The target is a DUF6673 domain-containing protein.

Target sequence: MQVNFDTLNFDATDADTLQKYLDAMQIVSEKANRLDKDAPQPKQYQYLCETVKTCFDDIFGAGTGEKICGANNSLRACTNALRELVEEYNHQMSEQKRANEALIAEMETGKAVDTE

Starting minibinder sequence: SKMTKKEFIKLIFDKIKSKEIKNPKIGKFAINFAEGAAESVGDDEDKEFTDHQLDLGEFAYLLIMIA

Predicted structure:
């Protein structure tokens, strides 16, 4: 299932969104590090799925994790959703870099793009 | 199609070597998680991961992507 980041209004160049994303990534990593590896496997799945759903809720608002990942605890679905979020963040950072390079090139030819 | 502990560890450290780690704290968490996943197969480096361990391995790889 593909996550629709336009519908979620995910803009990694927005300061509040970026802060929420970075904070959420820190929390995901900390919670994953605390996984009880001696717990039964279904409990491990539940814990990681909850970690991912909370990540989406923290960035996009309550209920988002359930909408994106489903109401069940499919570790495969949750992992795929989180991977798509990280890939979209990286894509937007790459687009920002390309836009800045294009701006520099326009300034060198005597044109300026009124963006940063 | 199957992955051993040895292959998983090589994959993880090869990724770490090739990637610029931007958040060292997340990097440490990712490595610790990956080591935990690898330890779940025991001491036999040639033992193949179960489907559960592969799921954890995929999550470990994702944490490295985040780092």
């Amino acid at each position: 299932m593909q996550v629709n980041f336009d519908t979620l209004n995910f803009d990694a160049t927005d300061a509040d969104t970026l802060q929420k994303y970075l904070d959420a990534m820190q929390i995901v990593s900390e919670k994953a590090n605390r996984l009880d590896k001696d717990a039964p496997q279904p409990k491990q799945y539940q814990y990681l799925c909850e970690t991912v759903k909370t990540c989406f809720d923290d960035i996009f608002g309550a209920g988002t994790g359930e909408k994106i990942c489903g109401a069940n605890n499919s570790l495969r679905a949750c992992t795929n959703a989180l991977r798509e979020l990280v890939e979209e963040y990286n894509h937007q950072m790459s687009e920002q870099k390309r836009a800045n390079e294009a701006l520099i090139a326009e300034m060198e030819t005597g044109k300026a793009v009124d963006t940063e | 199609s199957k992955m051993t502990k040895k292959e998983f560890i090589k994959l993880i450290f090869d990724k770490i070597k090739s990637k610029e780690i931007k958040n060292p704290k997340i990097g440490k968490f990712a490595i610790n998680f990956a080591e935990g996943a690898a330890e779940s197969v025991g001491d036999d480096e040639d033992k193949e991961f179960t489907d559960h361990q592969l799921d954890l391995g995929e999550f470990a790889y994702l944490l490295i992507m985040i780092a």

All structures, and all verdicts on whether binding rises, falls or holds, are computed rather than measured.

## Step 1: positions 29 and 62

Q: True or false: changing binder Phe29 to Asn and Leu62 to Val has little effect on binding.

A: False; predicted binding improves. Phe29 lies against target Ser29, Glu30 and Asn33, a polar patch where Asn can hydrogen-bond to Ser29. Val62 still meets target Leu82 and Arg83 but gives up Val86, while binder Met65 gains contact with Arg83. Either substitution could be responsible, and the pair becomes the baseline, the best design so far.

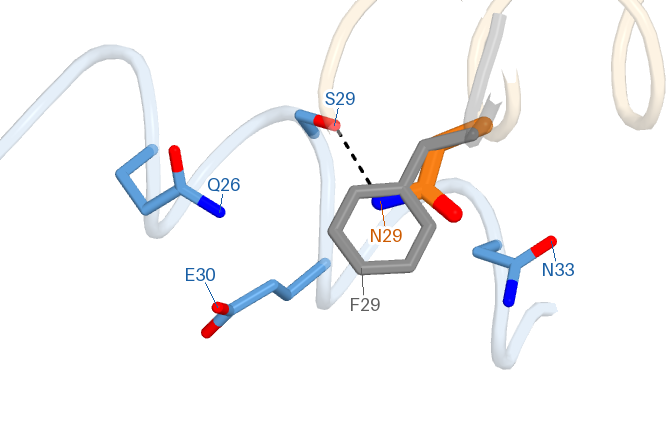
Phe29 to Asn beside target Gln26, Ser29, Glu30 and Asn33, with the old side chain gray, the new one orange and target residues blue. These views use one predicted model apiece and draw its polar contacts as dashes; the text goes by what most predictions agree on, which may be fewer bonds.

## Step 2: positions 26 and 29

Q: I only have budget for improvements. Does binder Ile26 to Asn with Asn29 to Thr qualify?

A: It doesn't; predicted binding falls sharply. In the baseline, Ile26 rests on target Gln26 and Ser29, and Asn29 bonds to that serine. The variant cannot be placed reliably on the target, so its contacts are unknown.

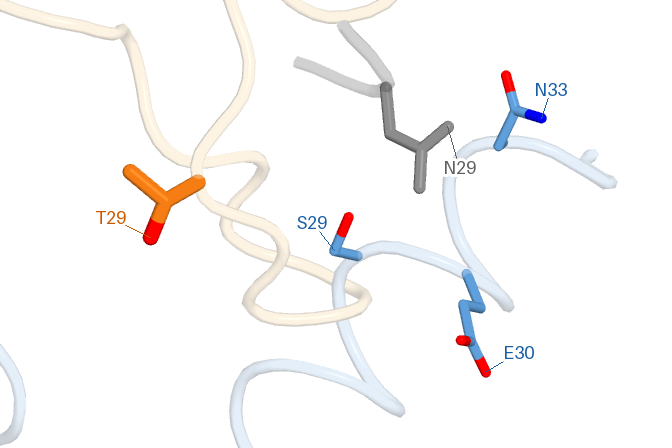
Asn29 to Thr, overlaid on the baseline pose, with target Ser29, Glu30 and Asn33.

## Step 3: positions 25 and 26

Q: Consider binder Lys25 to His with Ile26 to Tyr. Does this raise, lower or preserve binding?

A: It lowers predicted binding. Position 25 only grazes the target either way. Tyr26 keeps the contacts with target Gln26 and Ser29 and adds a hydrogen bond to the Gln26 backbone, so the contacts do not explain the loss.

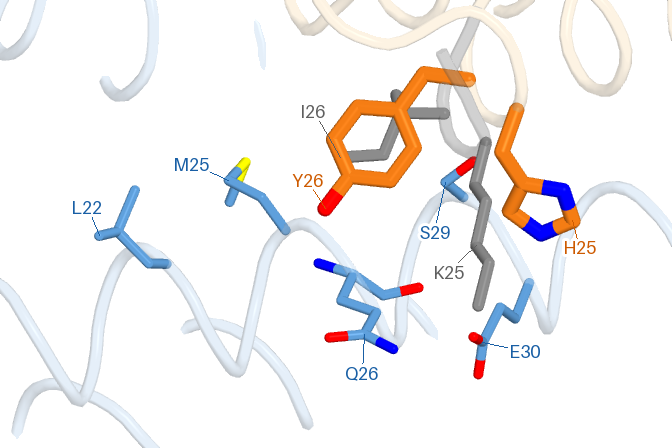
Ile26 to Tyr and Lys25 to His near target Gln26, Ser29 and Glu30.

## Step 4: position 63

Q: Does changing binder Leu63 to Val gain or lose affinity relative to the baseline?

A: It loses predicted affinity. Leu63 sits against target Ala32, whereas Val meets Ser29 instead, and binder Asp55 loses touch with target Leu75. Leucine's longer reach probably matters, and valine is also less suited to a helix.

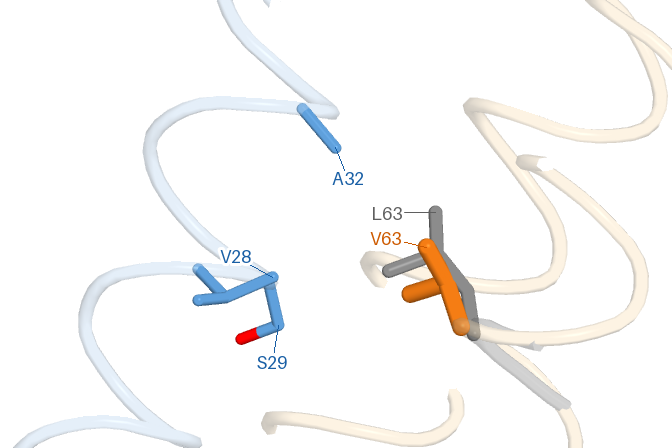
Leu63 to Val with target Val28, Ser29 and Ala32.

## Step 5: position 59

Q: Good or bad for binding: binder Phe59 to Gln?

A: Very bad, by prediction. Phe59, on the third helix, nestles among target Leu48, Val52, Thr79 and Leu82. With Gln, no dependable bound arrangement emerges. This largely hydrophobic patch is presumably a poor home for a polar amide.

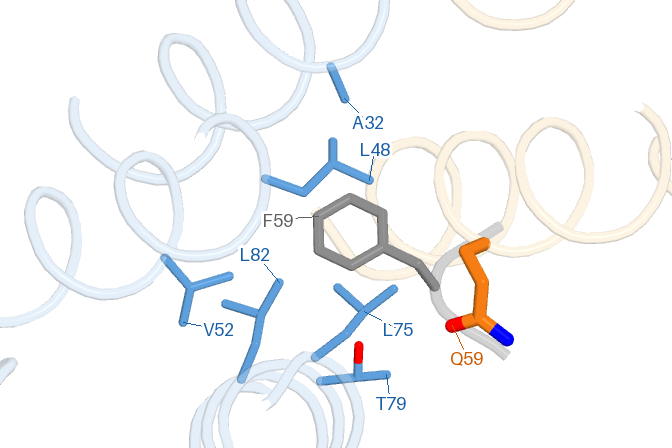
Phe59 to Gln with target Leu48, Val52, Thr79 and Leu82.

## Step 6: positions 23 and 33

Q: True or false: binder Asn23 to Glu with Phe33 to Trp hardly changes binding.

A: False; predicted binding deteriorates greatly. Glu23, in a loop, loses the hydrogen bond Asn makes to target Gln26. Trp33 touches target Ala32, Leu35 and Leu48 just as Phe does, though its larger ring may fit less comfortably. The two effects cannot be separated.

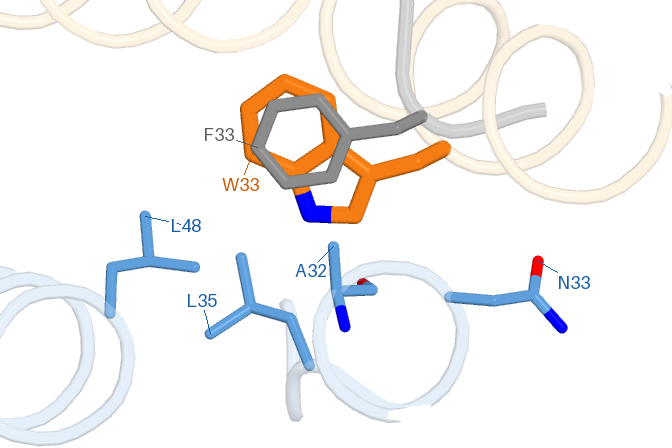
Phe33 to Trp with target Ala32, Asn33, Leu35 and Leu48.

## Step 7: positions 49 and 52

Q: If I can only afford improvements, does binder Phe49 to Met with His52 to Asn qualify?

A: It qualifies; predicted binding goes up. Asn52 keeps histidine's hydrogen bonding to target Tyr45 and also bonds to Gln41, a natural partner for an amide. Loop position 49 makes no lasting target contact but could act indirectly. Both substitutions join the baseline.

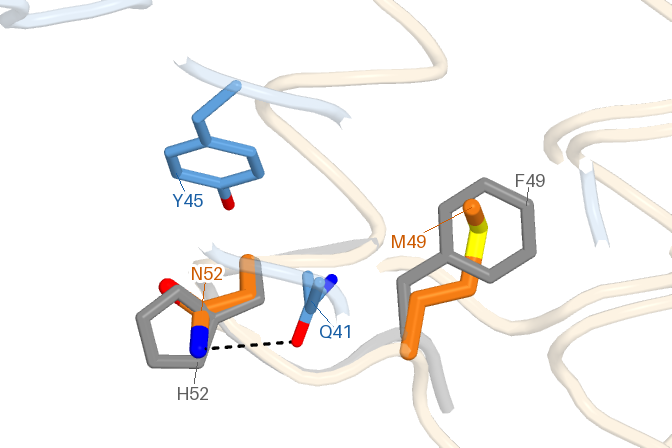
His52 to Asn and Phe49 to Met with target Gln41 and Tyr45.

## Step 8: positions 55 and 62

Q: Consider binder Asp55 to Ile with Val62 to Tyr. Is binding raised, lowered or preserved?

A: Predicted binding is lowered substantially. Ile55 still touches target Leu75 but cannot replace aspartate's salt bridge to Arg76. Tyr62 keeps target Arg83 but loses Leu82, and binder Met65 parts from target Arg83 and Glu87. Lost charge pairing and added bulk are both plausible causes.

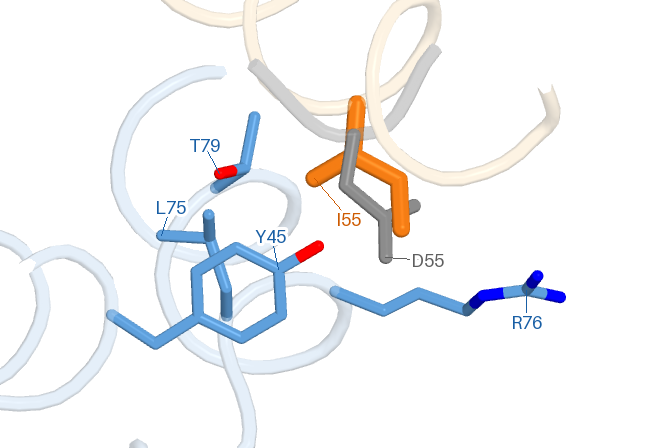
Asp55 to Ile with target Tyr45, Leu75, Arg76 and Thr79.

## Step 9: position 27

Q: Does the binder gain or lose affinity with Gly27 to Leu?

A: It gains predicted affinity. Neither residue holds a steady contact with the target, so the interface offers no explanation. Leucine favors helices more than glycine does and may stabilize the binder's second helix. Leu27 is carried forward.

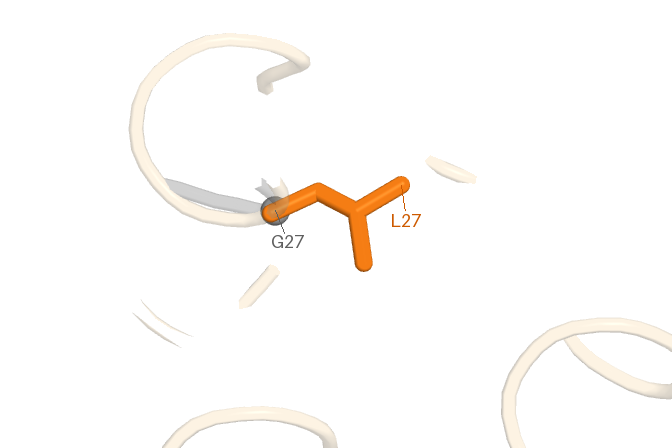
Gly27 to Leu, with no target residue near enough to draw.

## Step 10: positions 32 and 37

Q: Good or bad for binding: binder Asn32 to Arg with Ala37 to Val?

A: Good, according to the prediction. Asn32 merely brushes target Asn33, while the longer Arg hydrogen-bonds to it. Val37, like Ala, has no steady target contact. Binder Asn52 loses a backbone hydrogen bond with target Tyr45, and binder Asp55 leaves target Leu75. Both substitutions enter the baseline, though neither can be credited alone.

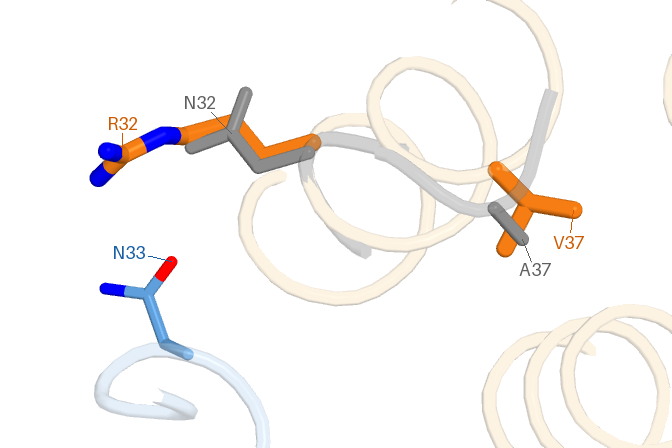
Asn32 to Arg and Ala37 to Val with target Asn33.

## Step 11: positions 26 and 33

Q: True or false: binder Ile26 to Thr with Phe33 to Val leaves binding nearly unchanged.

A: False; predicted binding drops steeply. Thr26 hydrogen-bonds to target Ser29 but lets go of Gln26. Val33 reaches target Ala32 but not Leu35 or Leu48. New polar contacts apparently cannot make up for the lost packing.

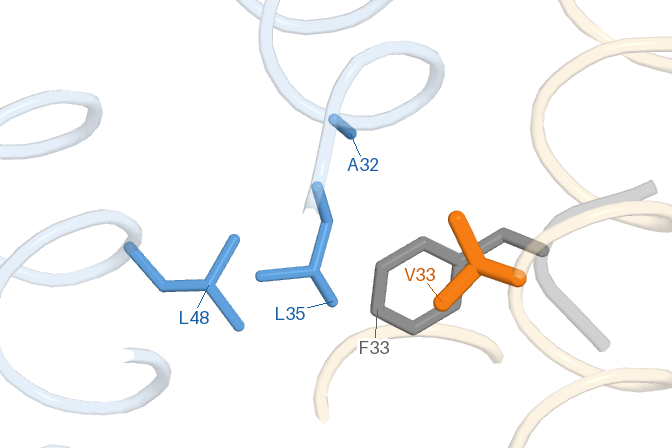
Phe33 to Val with target Ala32, Leu35 and Leu48.

## Step 12: positions 13 and 32

Q: My budget covers only improvements. Does binder Phe13 to Lys with Arg32 to Lys qualify?

A: It doesn't; predicted binding is flat. Position 13, on the first helix, has no stable target contact. Lys32 leans on target Asn33 without arginine's hydrogen bond, and binder Glu58 picks up target Thr79. The baseline stands.

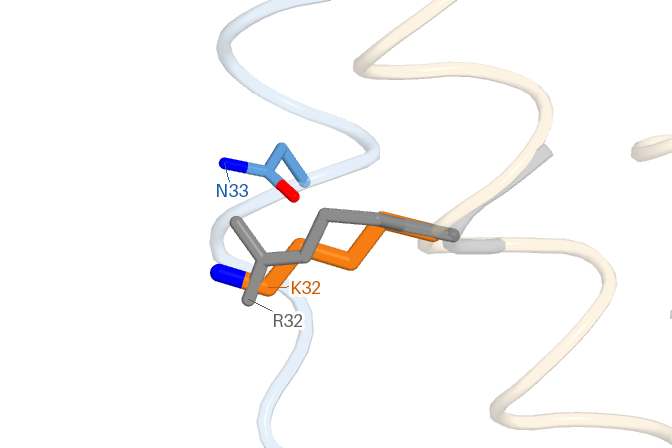
Arg32 to Lys beside target Asn33.

## Step 13: positions 32 and 36

Q: Consider binder Arg32 to Lys with Gly36 to Asp. Does this raise, lower or preserve binding?

A: It preserves predicted binding. Lys32 only skims target Asn33, suggesting that arginine's hydrogen bond is dispensable. Asp36, like Gly, scarcely reaches target Lys37. Neither substitution is kept.

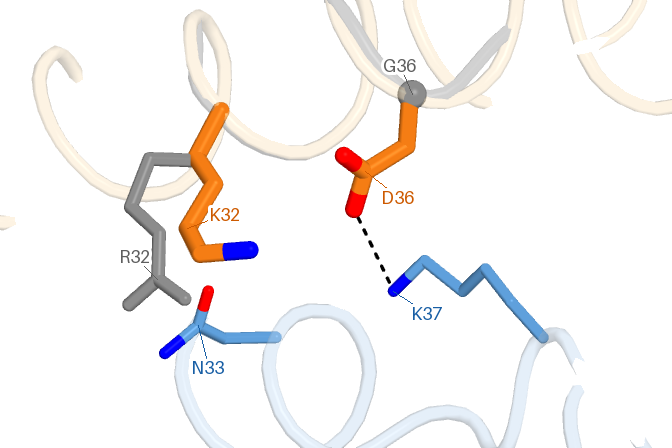
Arg32 to Lys and Gly36 to Asp with target Asn33 and Lys37.

## Step 14: positions 36 and 52

Q: Does binder Gly36 to Asp with Asn52 to Gln gain or lose affinity?

A: Neither; predicted affinity is conserved. Asp36 now rests against target Lys37, without a salt bridge. Gln52 stays on target Gln41 but drops the hydrogen bond to Tyr45. These shifts may be minor or may cancel, and the baseline remains.

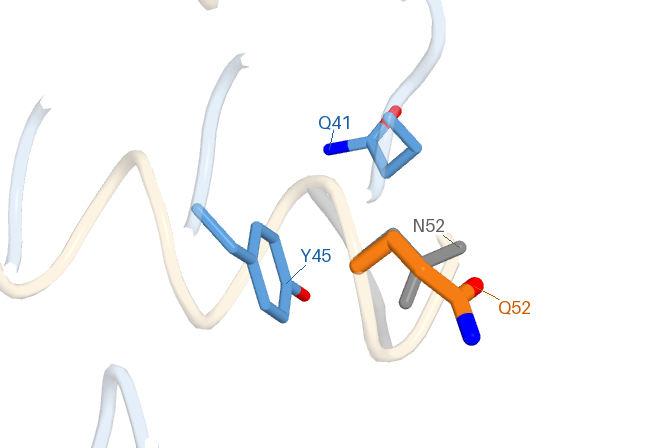
Asn52 to Gln with target Gln41 and Tyr45.

## Step 15: positions 32 and 33

Q: Good or bad for binding: binder Arg32 to Met with Phe33 to Glu?

A: Bad, as modelled. Met32 loses the hydrogen bond to target Asn33. Glu33 forms a salt bridge with target Lys37 but abandons Leu35 and Leu48. Since the Lys32 variants manage without that hydrogen bond, losing the ring is the likelier cause, though it is not tested alone.

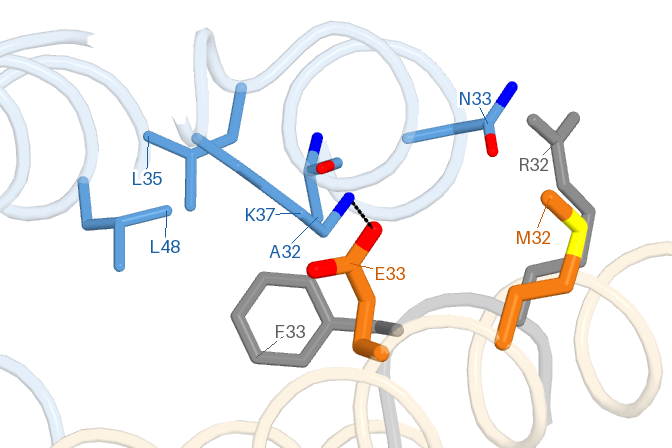
Phe33 to Glu and Arg32 to Met with target Asn33, Leu35, Lys37 and Leu48.

## Step 16: positions 23 and 52

Q: True or false: binder Asn23 to Tyr with Asn52 to Val changes binding very little.

A: True, by prediction. Tyr23 reaches target Leu22 and hydrogen-bonds to Tyr89, where Asn only grazes Gln26. Binder Val52 touches target Gln41 and Tyr45 without hydrogen bonding, and binder Leu63 loses target Ala32. Gains and losses may balance, and the baseline is retained.

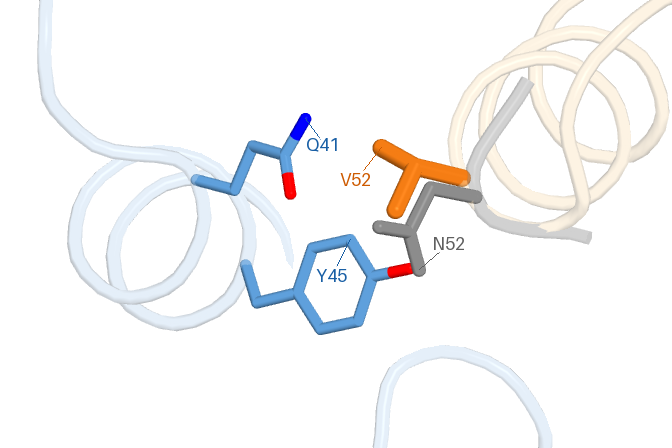
Asn52 to Val with target Gln41 and Tyr45.

## The best design and what the target wants

The best design comes from step 10 and is predicted to bind far better than the start, with a confidently modelled interface. It carries Gly27 to Leu, Phe29 to Asn, Asn32 to Arg, Ala37 to Val, Phe49 to Met, His52 to Asn and Leu62 to Val.

Final sequence: SKMTKKEFIKLIFDKIKSKEIKNPKILKNAIRFAEGVAESVGDDEDKEMTDNQLDLGEFAYVLIMIA

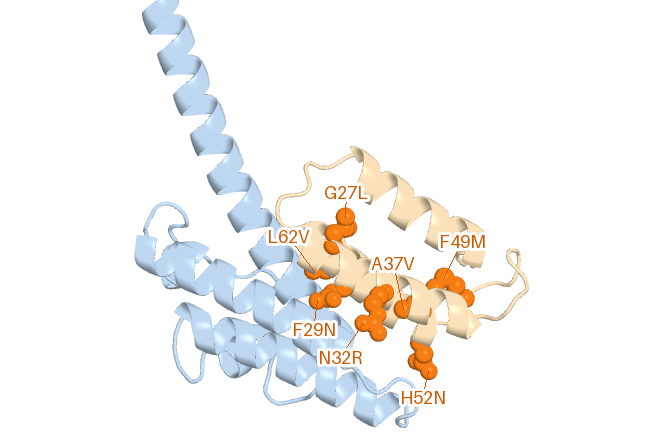
The final complex, with the target pale blue, the binder pale orange and side chains that differ from the start as orange spheres.

The predictions favor hydrophobic anchors on the binder's second and third helices. Single substitutions support Phe59 against target Leu48, Val52, Thr79 and Leu82, and Leu63 against target Ala32. Paired substitutions point to Phe33 on target Ala32, Leu35 and Leu48, and Ile26 on target Gln26 and Ser29. A compact binder Val62, with Met65 and Ile66, completes the packing.

Around these anchors, they favor polar partners: binder Asn29 for target Ser29, and binder Asp55 for target Arg76. Binder positions 32 (Arg or Lys) and 52 (Asn, Gln or Val) appear more tolerant, and Leu is preferred to Gly at 27 despite making no steady contact.

They argue against making binder Phe59 polar or shortening Leu63 and, less certainly, against replacing Ile26, Phe33 or Asp55 or placing a bulky ring at 62. A new hydrogen bond or salt bridge is not expected to repay the loss of an anchor.